Designing a minibinder for a DUF4926 protein

The target is a DUF4926 domain-containing protein from Mycobacteriaceae, or possibly one domain of it: MKPKEHDVVQLRRPLLEYNLPAGSRGAVVLDYTKSSHGDLPPAYEVEFSDADGITQALVTVREEDLEVVWRPDPDK

The starting design is an 84-residue minibinder: MLLTRKEVKERLAEIFYELGMKATPEQAERYRALIKEFKAVEEGDDDEPTPLTEEEVDDLLREIREDPEGFEEPINRIIRRLMQ

The site centres on target strands carrying Val29, Leu30, Ala43, Glu45, Leu58, Thr60 and Arg62. Loops add Glu5, Tyr32, Leu40, Pro41 and Thr55, and a helix adds Glu17 and Tyr18. The binder meets this surface with Phe16, Tyr17 and Met21 of its first helix and with a face of its second helix running from Pro25 to Glu42.

All structures and effects on binding here are computed estimates, not measurements. Each trial mutates the best design so far, called the baseline, and is compared with it.

Is the p.Leu2Ser variant predicted to bind the target more tightly than the starting design? No, about as tightly. Binder position 2 lies in the N-terminal loop, where neither the greasy leucine nor the small, polar serine keeps hold of the target. The baseline stands.

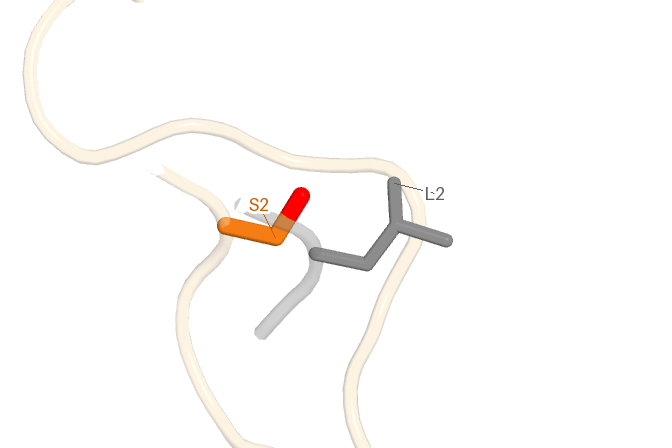
The p.Leu2Ser mutation, with the old side chain gray and the new one orange; target residues, blue in close-ups, are too distant to appear. Dashes in these pictures mark polar contacts in a single prediction; the discussion ignores those that don't recur across predictions.

Following p.Tyr17Trp, how does the binder compare with the baseline? It is predicted to bind comparably. In the first helix, Tyr17 rests against target Tyr32, Leu40 and Ala43 and hydrogen-bonds to the backbone of Pro41. Tryptophan, also an aromatic hydrogen-bond donor, keeps all of this and leans on Pro41 as well. The larger ring brings no evident advantage, so tyrosine stays.

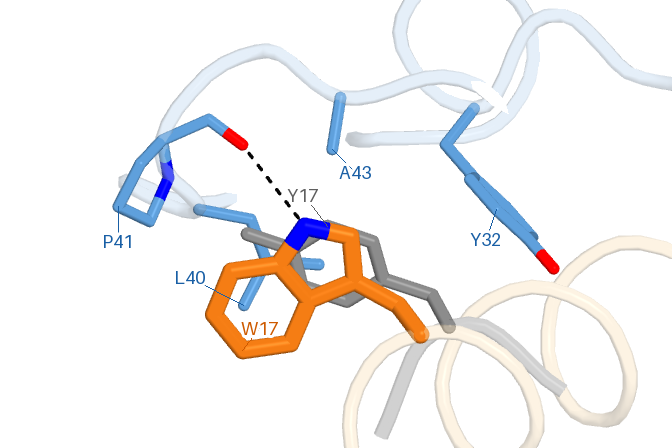
The p.Tyr17Trp mutation beside target Tyr32, Leu40, Pro41 and Ala43.

What is the outcome of combining p.Glu10Leu, p.Glu14Arg, p.Ile35Asn and p.Phe38Val? A large reduction in predicted binding. In the binder's first helix, Glu10 only grazes target Ser35 and Glu14 has no lasting partner. In its second, Ile35 covers target Leu58 and Phe38 covers target Leu30. The variant cannot be placed reliably on the target, so its contacts are unknown. Making one hydrophobic side chain polar and shrinking the other is a plausible cause, though the four mutations are not tested separately. None is kept.

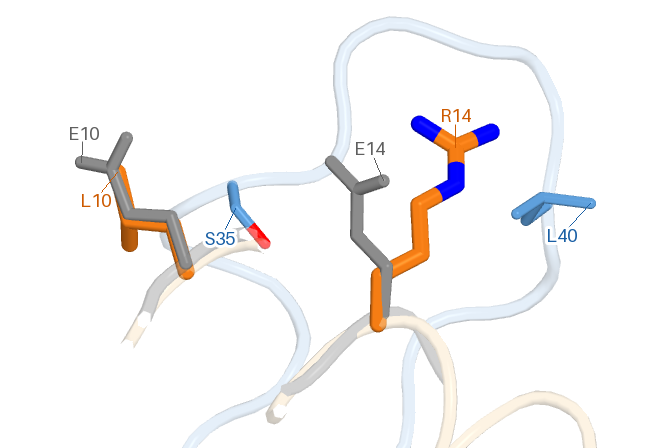
The p.Glu14Arg and p.Glu10Leu mutations, laid onto the earlier design's pose, with target Ser35 and Leu40.

Do p.Met21Ser, p.Ala28Lys, p.Phe38Leu and p.Arg80Gln compromise binding relative to the baseline? Yes, they are predicted to, and they are dropped. Binder Met21 lies against target Thr60 and Arg62, contacts the short serine gives up. Binder Ala28 sits on target Tyr18, whereas lysine forms a salt bridge with target Glu45. Leu38 only brushes target Leu30, and position 80, in the fourth helix, stays out of contact.

The binder also shifts. Its Pro25 leaves target Glu17 and Tyr18, its Tyr17 gains packing with Pro41 and Thr60, and its Lys9 replaces Lys39 as the partner of target Glu5. The new contacts apparently do not repay the lost ones.

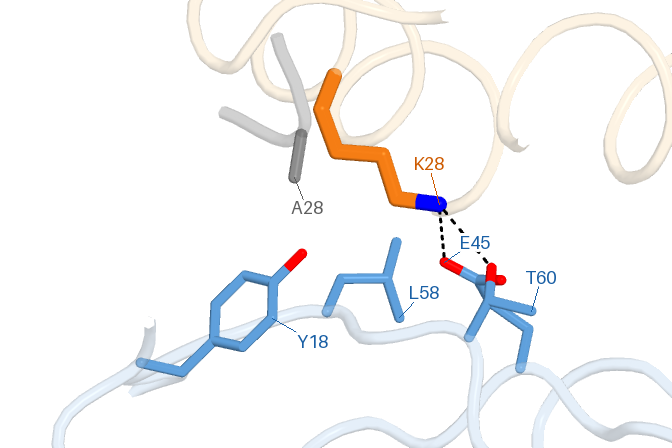
The p.Ala28Lys mutation among target Tyr18, Glu45, Leu58 and Thr60.

Are p.Met21Lys and p.Glu42Leu harmful or helpful to the complex? Very harmful, by prediction, so the baseline stays. Binder Glu42 sits near the like charge of target Glu5, which leucine might be expected to ease. Lysine at 21, however, would put a positive charge where neutral methionine meets target Thr60 and Arg62. Repulsion from that arginine could explain the result, but the variant has no dependable modelled position, and neither mutation can be blamed alone.

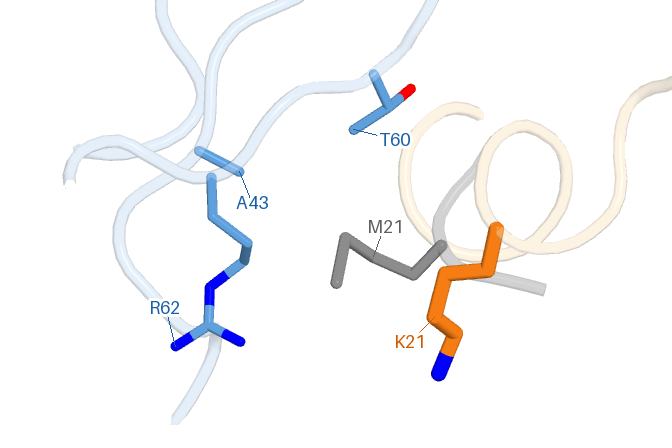
The p.Met21Lys mutation with target Ala43, Thr60 and Arg62.

What is the verdict on p.Ala13Asn with p.Tyr17Val: tighter, looser or the same? About the same, in the prediction. In the first helix, Asn13 settles against target Tyr32, which alanine hardly reaches. Val17 still meets target Tyr32, Leu40 and Ala43, but its side chain cannot hydrogen-bond to Pro41. Binder Glu14 picks up target Leu40. Either that hydrogen bond matters little or the gains offset its loss. The pair is not carried forward.

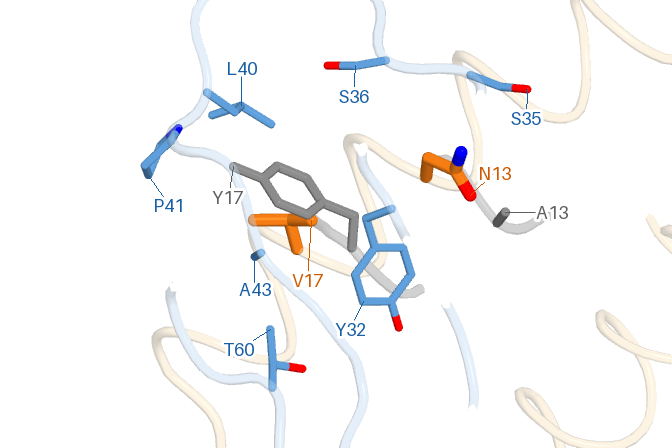
The p.Tyr17Val and p.Ala13Asn mutations, with target residues including Tyr32, Leu40, Pro41 and Ala43.

Does a variant with p.Met1Ser and p.Ile64Val bind more tightly than the baseline? Yes, it is predicted to, and it becomes the new baseline. Position 1 is at the binder's N-terminus and position 64 is in its third helix. Neither engages the target steadily before or after, so the contacts do not explain the gain.

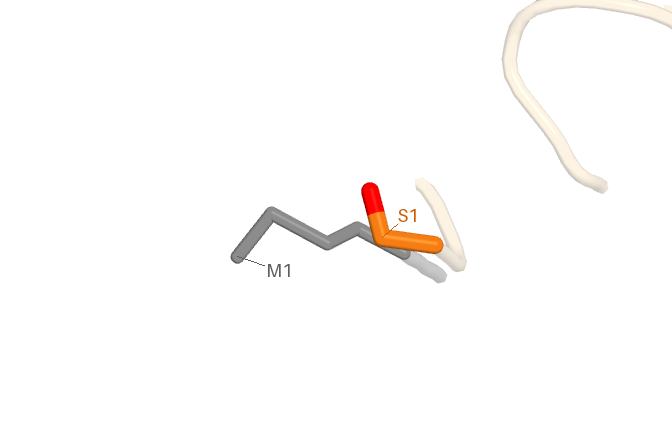
The p.Met1Ser mutation, with no target residue near enough to draw.

Following p.Glu10Lys, p.Gln27Gly, p.Ala28Lys and p.Glu54Asp, how does the binder compare with this baseline? Its predicted binding is worse, and the set is discarded. Lys10 skims target Lys34 and Ser35, while binder positions 27 and 54 have no regular partners. Lys28 again trades target Tyr18 for a salt bridge with Glu45, now adding a hydrogen bond to the Leu58 backbone. Binder Tyr31 gains a hydrogen bond to target Tyr32, but Met21 loses target Arg62 and Arg32 loses target Thr55. A long, charged residue may suit position 28 poorly, or glycine may loosen the second helix.

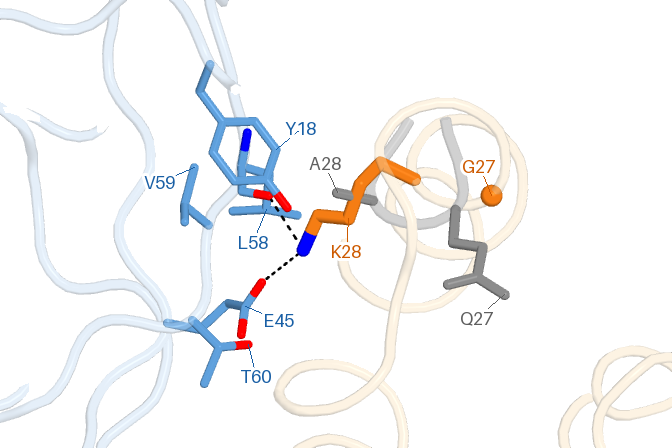
The p.Ala28Lys and p.Gln27Gly mutations with target Tyr18, Glu45, Leu58, Val59 and Thr60.

What does p.Phe71Met do to binding? No meaningful shift is predicted. This fourth-helix position stays off the target whether it holds a ring or a flexible chain. Binder Ile35 loses a contact it has with target Leu30 in the baseline, at no apparent cost. Phenylalanine is retained.

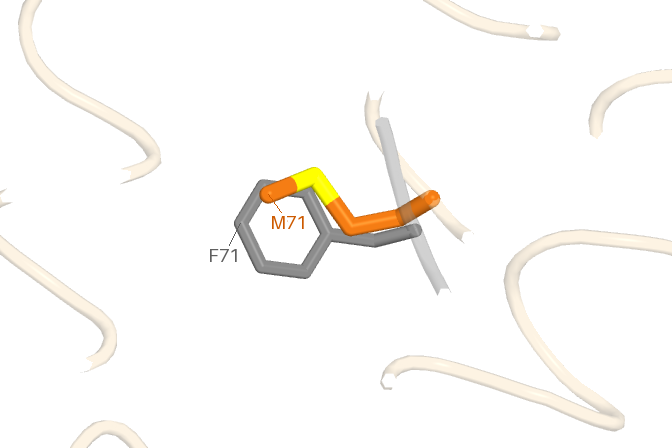
The p.Phe71Met mutation, with no target residue in range.

Does p.Gly44Leu compromise binding? No, its predicted binding roughly matches the baseline's. Leucine adds bulk and limits backbone freedom in the loop after the binder's second helix, but like glycine it finds no stable partner on the target. The baseline is unchanged.

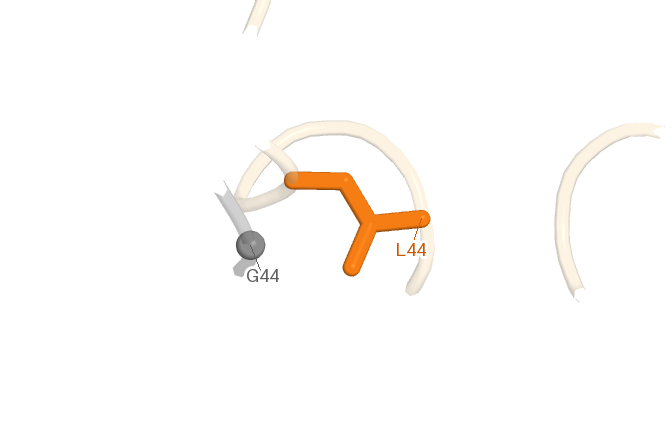
The p.Gly44Leu mutation, too far from the target for any of its residues to be drawn.

Is p.Phe16Met together with p.Ile35Leu harmful or helpful? Harmful, with a large drop in predicted binding. Binder Phe16 lies against target Tyr32, a ring that methionine scarcely reaches. Leu35 keeps isoleucine's contacts with target Leu30 and Leu58 and adds Val29 and Glu45, yet binder Ala28 loses target Tyr18 and Lys39 loses target Leu30. The missing aromatic pairing, a differently seated second helix, or both may be responsible. Neither mutation is kept.

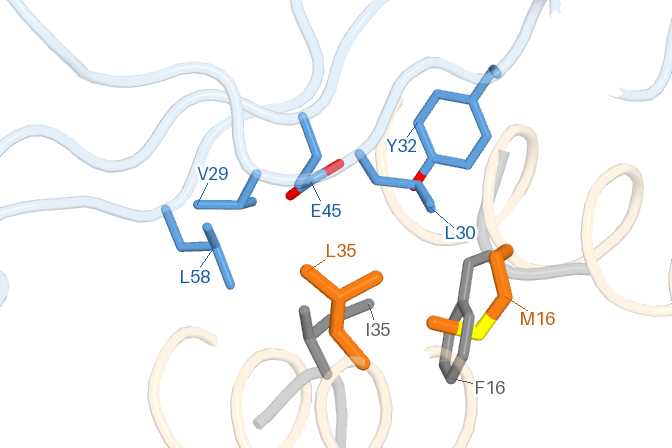
The p.Ile35Leu and p.Phe16Met mutations with target Val29, Leu30, Tyr32, Glu45 and Leu58.

Does p.Tyr31Ser make binding tighter, looser or the same? Tighter, as modelled, and the mutation joins the baseline. Neither residue at this second-helix position holds a steady contact with the target. Elsewhere, binder Glu18 gains target His37, Met21 moves from target Thr60 to Pro41, and Ile35 lets go of target Leu30. Removing a bulky ring may let the helices settle differently, though no direct contact accounts for the gain.

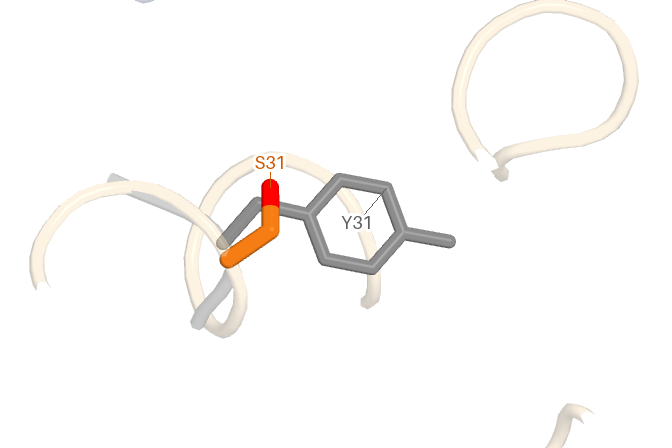
The p.Tyr31Ser mutation, with no target residue close enough to show.

With p.Glu14Tyr, p.Ala28Ile, p.Lys39Leu and p.Glu42Lys, does the binder hold the target more tightly than the baseline does? No, far less tightly by prediction, and all four are dropped. Tyr14 keeps target His37 and adds Leu40, Ile28 stays on target Tyr18, and binder Glu18 loses His37.

Binder Lys39 makes a salt bridge with target Glu5, hydrogen-bonds to the Val29 backbone and lies along Val29 and Leu30. Leucine preserves only the packing. Lys42 takes over the bridge to Glu5 and touches Leu30, but the backbone bond is not replaced. That loss is one possible cause, and extra bulk at position 28 is another.

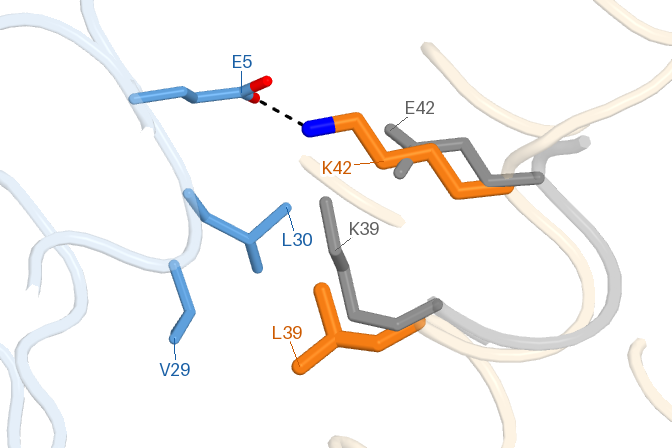
The p.Lys39Leu and p.Glu42Lys mutations with target Glu5, Val29 and Leu30.

After p.Ile79Leu, how does binding compare with the baseline? It is predicted to be comparable. The mutation moves a branch point in a hydrophobic side chain of the fourth helix, and neither form stays in touch with the target. It is not adopted in this trial.

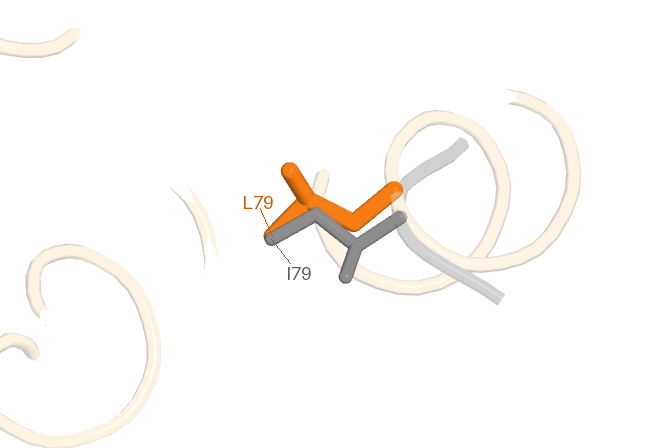
The p.Ile79Leu mutation, with no target residue nearby to draw.

What comes of p.Ala13Phe, p.Glu14Asp, p.Phe16Ala and p.Arg32Phe together? A reduction in predicted binding, so the baseline holds. Phe13 meets target Ser35, and the shorter Asp14 only brushes target His37 and Leu40. Ala16 still touches target Tyr32, but has much less surface to offer. Binder Phe32 keeps arginine's contacts with target Thr55 and Leu58 and adds Ala57.

Meanwhile, Met21 regains target Thr60 and Ile35 regains target Leu30, while Glu18 loses target His37 and Lys36 loses its salt bridge with target Glu47. Removal of the Phe16 ring is again a suspect, and again not the only one.

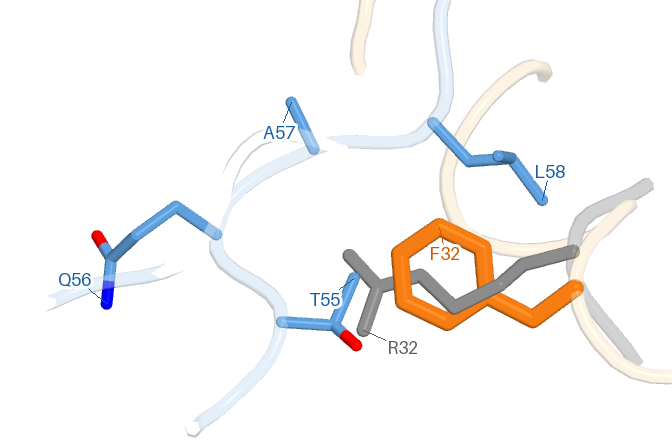
The p.Arg32Phe mutation beside target Thr55, Gln56, Ala57 and Leu58.

Do p.Ala13Lys, p.Lys36Arg, p.Ala40Glu and p.Ile79Leu compromise binding? No, they are a predicted improvement, and all four are kept. Where Ala13 only grazes target Tyr32 and Ser35, lysine lies against Tyr32 and hydrogen-bonds to the backbone of Asp31. Arg36 gives up the bridge to target Glu47, and binder positions 40 and 79 remain unengaged. Met21 recovers target Thr60, while Tyr17 and Glu18 leave target His37. Lysine's long carbon chain and hydrogen-bonding tip seem well suited to position 13, but the credit belongs to the set.

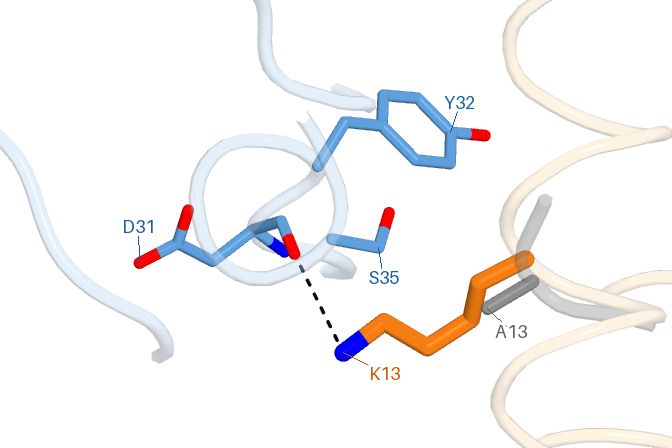
The p.Ala13Lys mutation with target Asp31, Tyr32 and Ser35.

The best design overall carries p.Met1Ser, p.Ala13Lys, p.Tyr31Ser, p.Lys36Arg, p.Ala40Glu, p.Ile64Val and p.Ile79Leu. Its interface is modelled with confidence, and it is predicted to bind far better than the starting design.

Its sequence is: SLLTRKEVKERLKEIFYELGMKATPEQAERSRALIREFKEVEEGDDDEPTPLTEEEVDDLLREVREDPEGFEEPINRILRRLMQ

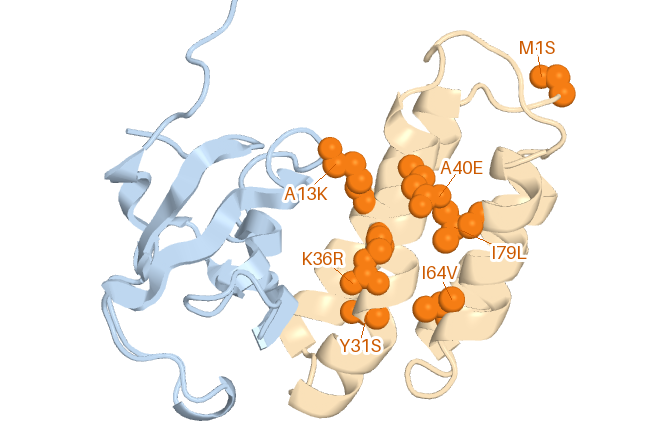
The whole final complex, with the target pale blue, the binder pale orange and side chains that differ from the start as orange spheres.

For this target, the predictions favor two helices with largely hydrophobic contacts, supported by hydrogen bonds to the target's backbone. On the binder's first helix, that means Lys13 and an aromatic Phe16 against target Tyr32, and an uncharged, flexible Met21 against target Pro41, Thr60 and Arg62. Position 17 covers target Tyr32, Leu40 and Ala43, and accepts tyrosine, tryptophan or, alongside Asn13, valine.

On the second helix, they favor compact Pro25 and Ala28 at target Tyr18, Arg32 and Ile35 over target Leu58, and Phe38 on target Leu30. Lys39 reaches both target Glu5 and the Val29 backbone, and serine is preferred to tyrosine at binder position 31. The salt bridge to target Glu47 appears dispensable.

The changes to avoid, each seen only in combination with others, are removing the ring at 16 or 38, putting serine or lysine at 21, enlarging Ala28, and replacing Ile35 or Lys39. Every variant that makes a new salt bridge while giving up established contacts is predicted to bind worse, so an added contact should be weighed against what it displaces.